# Side-chain edits in a minibinder against a DUF3168 domain-containing protein

The target was a DUF3168 domain-containing protein from Emcibacter.

Target sequence: MTLTALNLLQASLHELLSGNVELAGRLSGIFDHVPEGMSLPYLAIGDMSVRDWSSKSFTGLEVLFDLHLWSGHRGNLEIRELADLVHGLLTPEVLQRDGLQVASLQFIFFETFFETDGRIRHGVMRYRARIIPGE

Starting binder sequence: SEEAAADAELEARLEAYVKERVPELEAEAKKVGEFTEEDREQVREFLIKTVRAHWEEYKKYYGKYDPEEFFRILN

Backbone model:
């Protein structure tokens, strides 16, 4: 149940992000396991963590997931533009699929870090999804 | 060792960084939704783990043990 719901959420994220022409055209790829030597920029779907989100009337799951952006542009312009594109695509409606009801999706934060003497920016977007596993 | 001393200084600077940054992220998050004590702890843990990972890459790529430079570059 929990594992299946996480797999479905990840599949919805990957399909949504890969299917957007503007975003996909700007990235070398969208990965859950980044191949060695990938060209910048790219997006990686990070680990998901789960906690109970149930009420007296239903059983639900709260999932925290991270989206990782990696940019080779000096400064924050490219990584912020990519983050804006990603954020604009993410709504509960577009993540729905058979077996997975997405009740809410909340942006938590976006934070950037430098790597490799300022040549690489690492951006992390964290979201909280409240989902109801289907039948 | 030189590395061990640098790791300890990194940890002290990381604690100060997290102490300042977590409230900033919390304030931004509250603009769009709820933010609980558990959320604060998870953001803190995330920042600590992420900065540590970047510190290990810094040491590996540059062969240096300079937390002051690392944090200057990180920001």
């Amino acid at each position: 149940m929990t594992l299946t719901a996480l797999n479905l959420l990840q599949a919805s994220l990957h399909e949504l992000l890969s299917g957007n022409v503007e975003l996909a055209g700007r990235l070398s790829g969208i990965f859950d396991h980044v191949p060695e030597g990938m060209s910048l920029p790219y997006l990686a779907i990070g680990d998901m963590s789960v906690r109970d989100w149930s009420s007296k009337s239903f059983t639900g799951l709260e999932v925290l997931f991270d989206l990782h952006l990696w940019s080779g542009h000096r400064g924050n312009l490219e990584i912020r533009e990519l983050a804006d594109l990603v954020h604009g695509l993410l709504t509960p409606e577009v993540l729905q699929r058979d077996g997975l009801q997405v009740a809410s999706l909340q942006f938590i934060f976006f934070e950037t870090f430098f790597e490799t003497d300022g040549r690489i920016r690492h951006g992390v977007m964290r979201y909280r999804a409240r989902i109801i596993p289907g039948e | 060792s030189e590395e061990a001393a640098a790791d300890a200084e990194l940890e002290a600077r990381l604690e100060a960084y997290v102490k300042e940054r977590v409230p900033e992220l919390e304030a931004e998050a509250k603009k769009v939704g709820e933010f609980t004590e558990e959320d604060r702890e998870q953001v803190r843990e995330f920042l600590i783990k992420t900065v540590r990972a970047h510190w290990e890459e810094y040491k590996k790529y540059y062969g240096k043990y300079d937390p002051e430079e690392f944090f200057r570059i990180l920001n």

All structures and changes in binding described here were predicted by computation, and none was measured.

## The charged rim and the contacts around target F113

Carrying E to R at position 34, E to H at position 38, E to K at position 57 and F to P at position 70, the first variant was predicted to bind far more weakly than the starting design. It could not be placed reliably on the target. The edits removed salt bridges from binder E34 and E38 to target R130 and R51 and put a proline in helix 3, but their effects could not be separated.

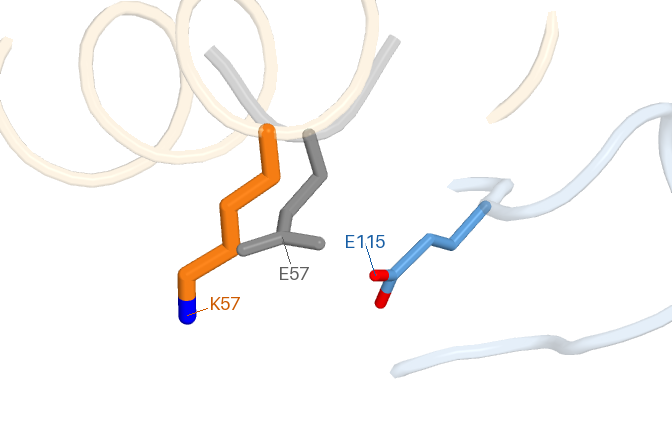
E to K at position 57 near target E115, overlaid on the earlier pose, with the old side chain gray, the new one orange and target residues blue. In every panel, a dashed line is a polar contact in that particular model; a bond that most other predictions lack is treated as absent in the text.

Following L to F at position 74, the modelled complex was less stable. The leucine in helix 3 had rested against target F113, and with phenylalanine the binding mode became uncertain. The larger, rigid ring may have fitted this spot poorly.

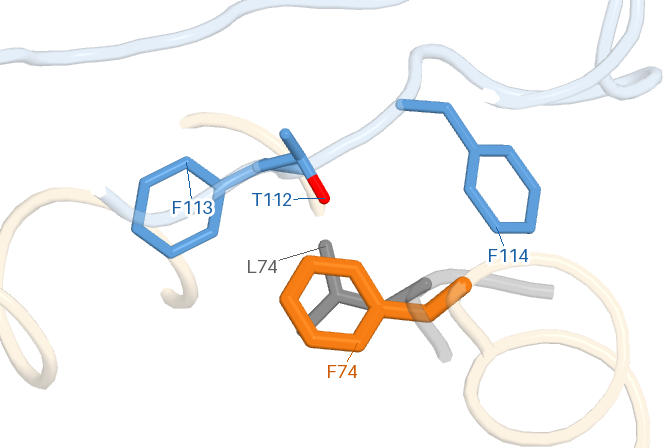
L to F at position 74, with target T112, F113 and F114.

The binder bearing H to R at position 54 was predicted to engage the target more tightly, and it became the best design so far. The histidine in helix 2 had touched target F113 and E115 and hydrogen-bonded to H122. Arginine kept the H122 bond and added a salt bridge to E115 and a hydrogen bond to the F114 backbone. Its reach and positive charge probably suited this acidic spot.

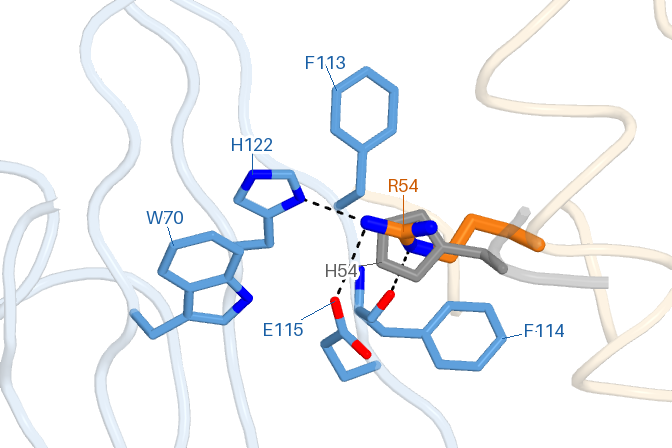
H to R at position 54, with target F113, F114, E115 and H122.

Against the target, the variant with L to D at position 74 was computed to perform worse than the best design so far. Leucine had packed against target F113 and F114, with a backbone-to-backbone hydrogen bond to F114, whereas aspartate only grazed F114. Taken with the phenylalanine result, this suggested a preference for a nonpolar side chain of moderate size.

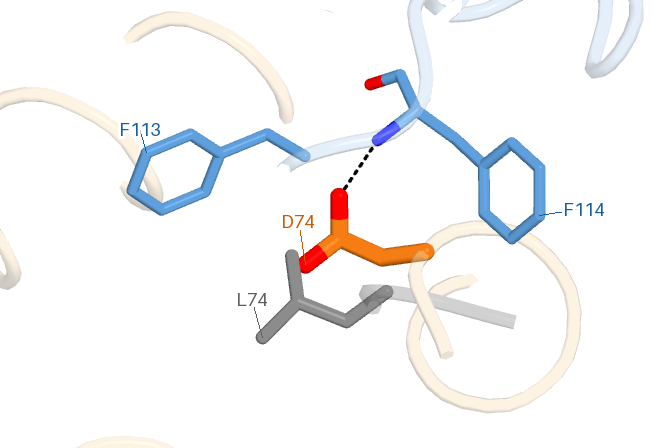
L to D at position 74, with target F113 and F114.

## Helix 2 and the end of helix 1

The next step changed F to D at position 46. Relative to the best design so far, predicted affinity was sharply lowered, and no dependable complex emerged. The helix 2 phenylalanine had lain on target F109, F113 and V124. A small, charged side chain would be expected to cover this hydrophobic patch poorly and be costly to bury.

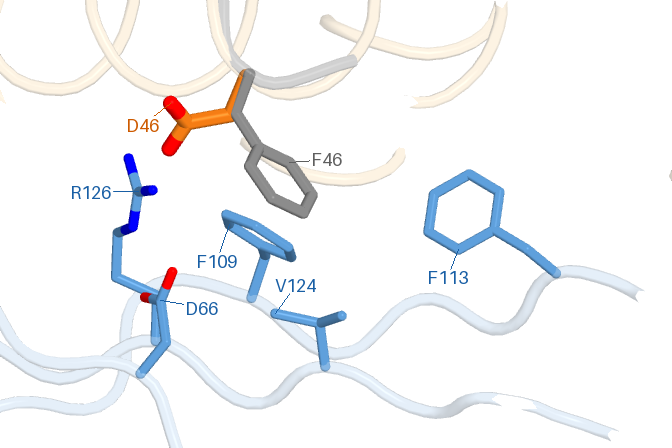
F to D at position 46, overlaid on the earlier pose, with target F109, F113 and V124.

Predicted affinity for the variant with E to Q at position 38 stayed about the same, and the edit was not kept. Glutamine exchanged the salt bridge with target R51 for a hydrogen bond and no longer put a negative charge near target E62. The lost attraction and relieved repulsion may have offset each other.

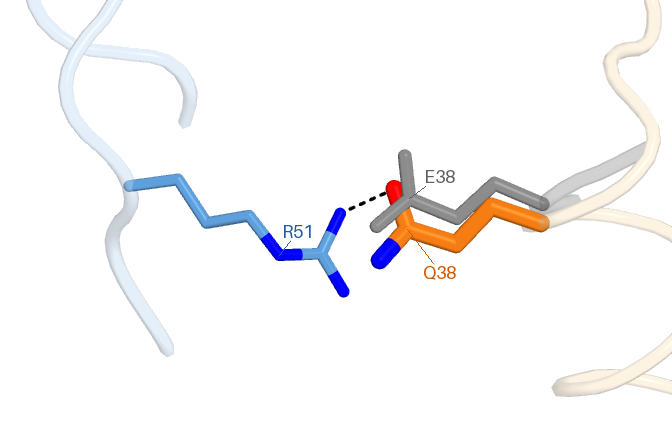
E to Q at position 38, with target R51.

Carrying R to E at position 54, the binder was expected to be far weaker than the best design so far, and its placement was unresolved. Arginine had bonded to target F114, E115 and H122. Glutamate could not donate hydrogen bonds as arginine had, and would probably be repelled by E115.

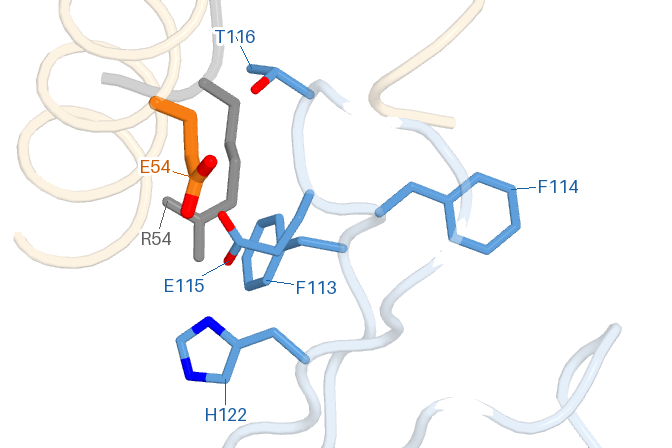
R to E at position 54, with target F114, E115 and H122.

Following V to Y at position 32, the modelled complex was much more stable, and this variant became the best design so far. The valine in helix 1 had contacted only target F107. Tyrosine packed against both F107 and H87, and its backbone hydrogen-bonded to Q106. The larger ring probably covered aromatic surface that valine could not reach.

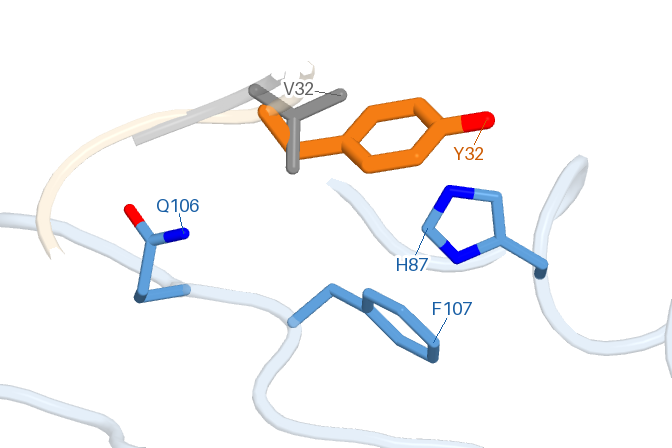
V to Y at position 32, with target H87, Q106 and F107.

The binder bearing T to Q at position 50 was predicted to engage the target about as tightly as the best design so far, so threonine was retained. Both side chains lay against target F113, suggesting that this helix 2 position accepted neutral polar residues of different lengths.

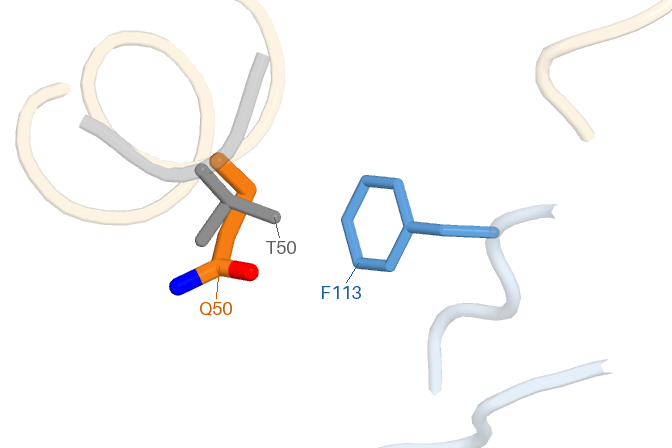
T to Q at position 50, with target F113.

## Contacts across the target's strands

Against the target, the variant with R to I at position 21, D to N at position 39, F to I at position 46 and R to A at position 54 was computed to perform far worse. No trustworthy arrangement was found. The edits removed salt bridges to target E111, R128 and E115, respectively from positions 21, 39 and 54, along with the ring at position 46. No single loss could be held responsible.

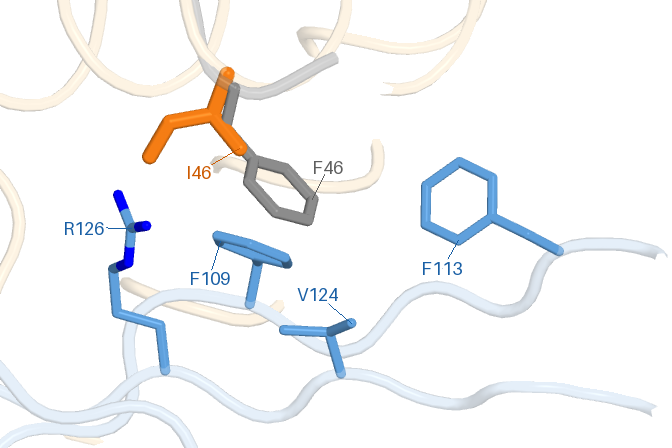
F to I at position 46, overlaid on the earlier pose, with target F109, F113 and V124.

The next step combined Y to R at position 17, E to I at position 34, E to D at position 38 and E to K at position 57. Predicted affinity was raised, and all four edits were carried forward. Binder R17 lost the tyrosine's hydrogen bond to target E111. Binder I34 gave up the salt bridge to target R130 but kept its backbone bond to Q106, and binder D38 still paired with target R51.

Binder K57 removed a like-charge approach to target E115, while binder R21 and F46 gained packing on target E111 and binder Q42 on target L64. These changes may have outweighed the losses, but no edit could be credited alone.

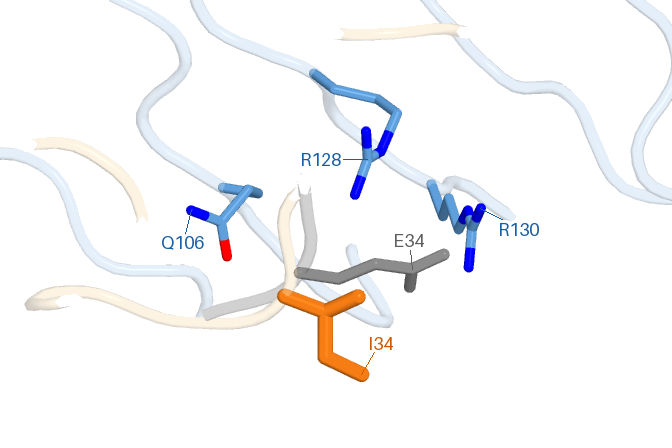
E to I at position 34, with target Q106, R128 and R130.

Predicted affinity for the variant with Q to N at position 42, F to L at position 46, Y to Q at position 62 and I to F at position 73 went down steeply, leaving the binding geometry unclear. Binder Q42 had touched target L64, binder Y62 had bonded to the target T116 backbone, and binder I73 had made only marginal contact. Losing the ring at position 46 was a plausible, but not isolated, cause.

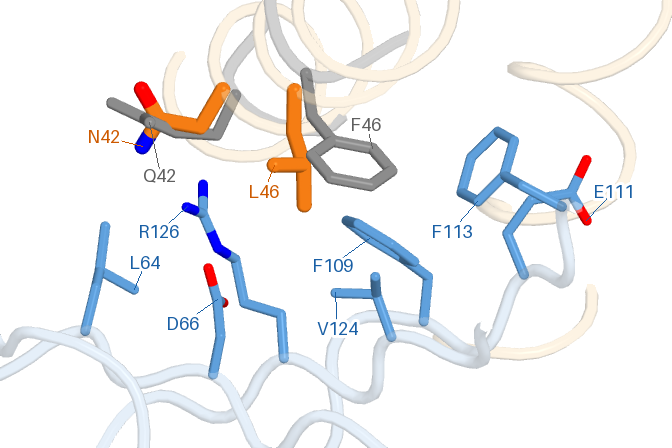
F to L at position 46 and Q to N at position 42, with target L64, F109, E111, F113 and V124.

Carrying V to A at position 43, the binder was predicted to be weaker than the best design so far. Both residues packed from helix 2 onto target F109, so the contacts alone did not explain the drop. Alanine presumably buried less of the ring.

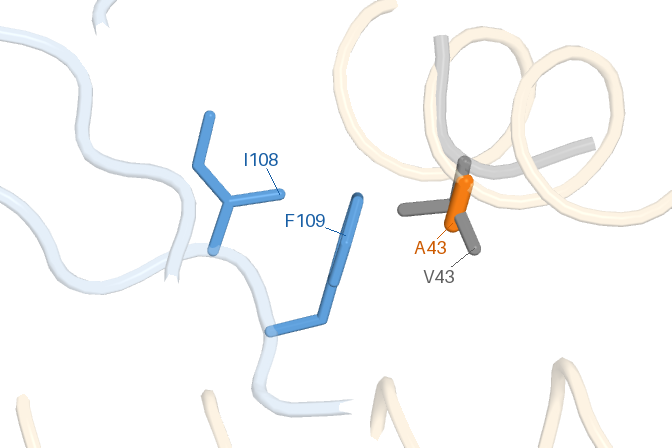
V to A at position 43, with target I108 and F109.

## The target loop at E115 to G118 and the neighbouring strands

Following Y to R at position 61, the modelled complex was about equally stable, and tyrosine was kept. Arginine lay against target T116 and D117 just as tyrosine had. It formed no salt bridge with D117, which may explain why the added charge brought no clear benefit.

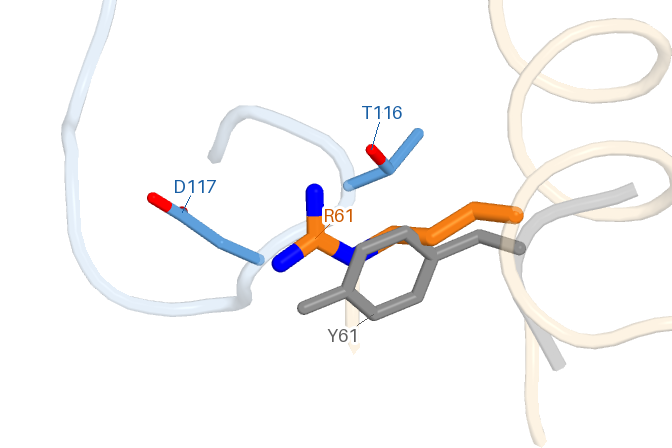
Y to R at position 61, with target T116 and D117.

The binder bearing L to P at position 25, F to Y at position 35, R to H at position 54 and L to Y at position 74 was predicted to engage the target far less tightly, with no well-defined position. Proline replaced a leucine that contacted target F109 and may have distorted helix 1. The step also undid the favourable arginine and again put a ring at position 74, so several causes were possible.

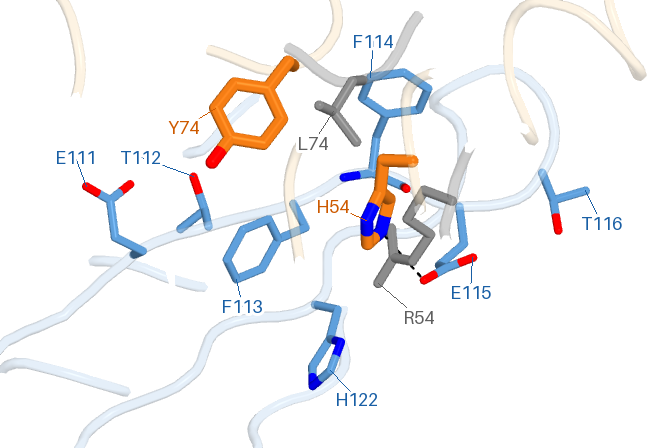
R to H at position 54 and L to Y at position 74, with target F113, F114, E115 and H122.

Against the target, the variant with F to I at position 35, D to N at position 38, T to D at position 50 and K to R at position 57 was computed to perform far worse and could not be positioned with confidence. Binder F35 and K57 had made only light contact, and a neutral amide had been tolerated at position 38. A charge against target F113 at position 50 was therefore a likely liability, although it was not tested alone.

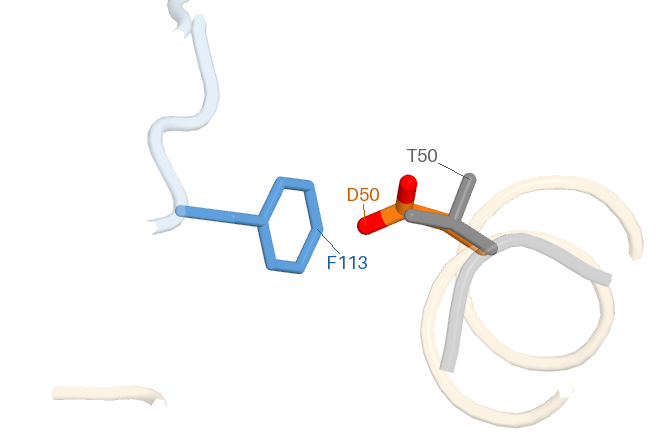
T to D at position 50, overlaid on the earlier pose, with target F113.

The next step combined Y to Q at position 32, G to E at position 33, R to V at position 54 and Y to F at position 62. Predicted affinity was greatly lowered, and the model gave no reliable complex. Both side chains that had helped as single edits, binder Y32 and R54, were removed, as was the hydroxyl of binder Y62. Their shares in the loss were unknown.

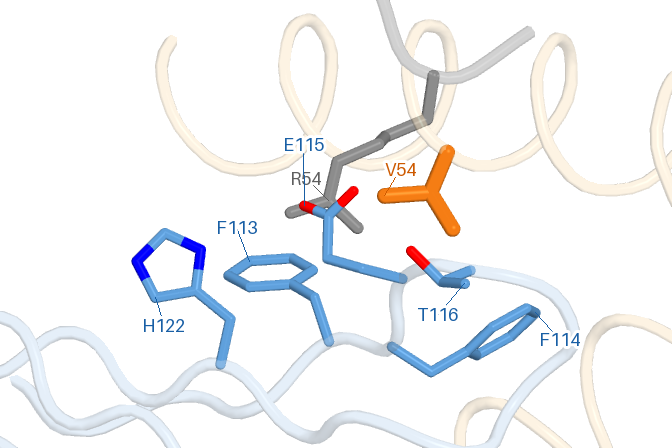
R to V at position 54, with target F114, E115 and H122.

## The overall best design and the target's preferences

The overall best design differed from the start at R17, Y32, I34, D38, R54 and K57. It was predicted to bind far better, with a confidently modelled interface.

Final binder sequence: SEEAAADAELEARLEARVKERVPELEAEAKKYGIFTEDDREQVREFLIKTVRARWEKYKKYYGKYDPEEFFRILN

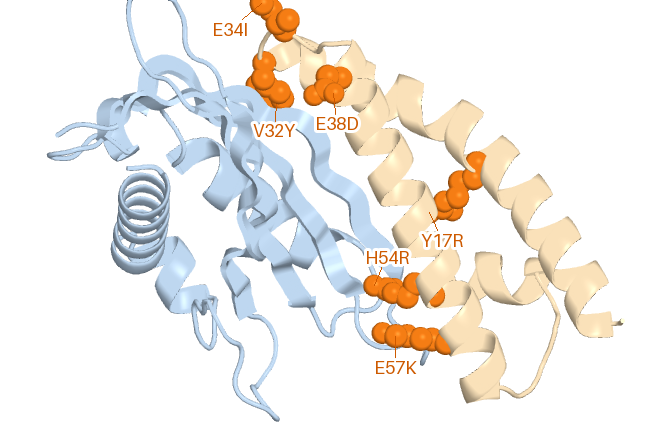
The final complex, with the target pale blue, the binder pale orange and side chains that differ from the start as orange spheres.

The predictions favoured a binder that covered the target's exposed aromatic residues: phenylalanine at position 46 over target F109, F113 and V124, valine rather than alanine at 43 against F109, leucine at 74 beside F113, and tyrosine at 32 over H87 and F107. They also favoured arginine at 54, bonded to target F114, E115 and H122. Salt bridges from binder R21 and D39 to target E111 and R128 persisted but were not tested individually. Positions 38, 50 and 61 tolerated the single substitutions tried.

The predictions argued against acidic residues at 46, 54 and 74, and against phenylalanine at 74. Helix prolines, aliphatic residues at 46 and aspartate at 50 appeared only in combinations that fared poorly, so the case against them was less certain.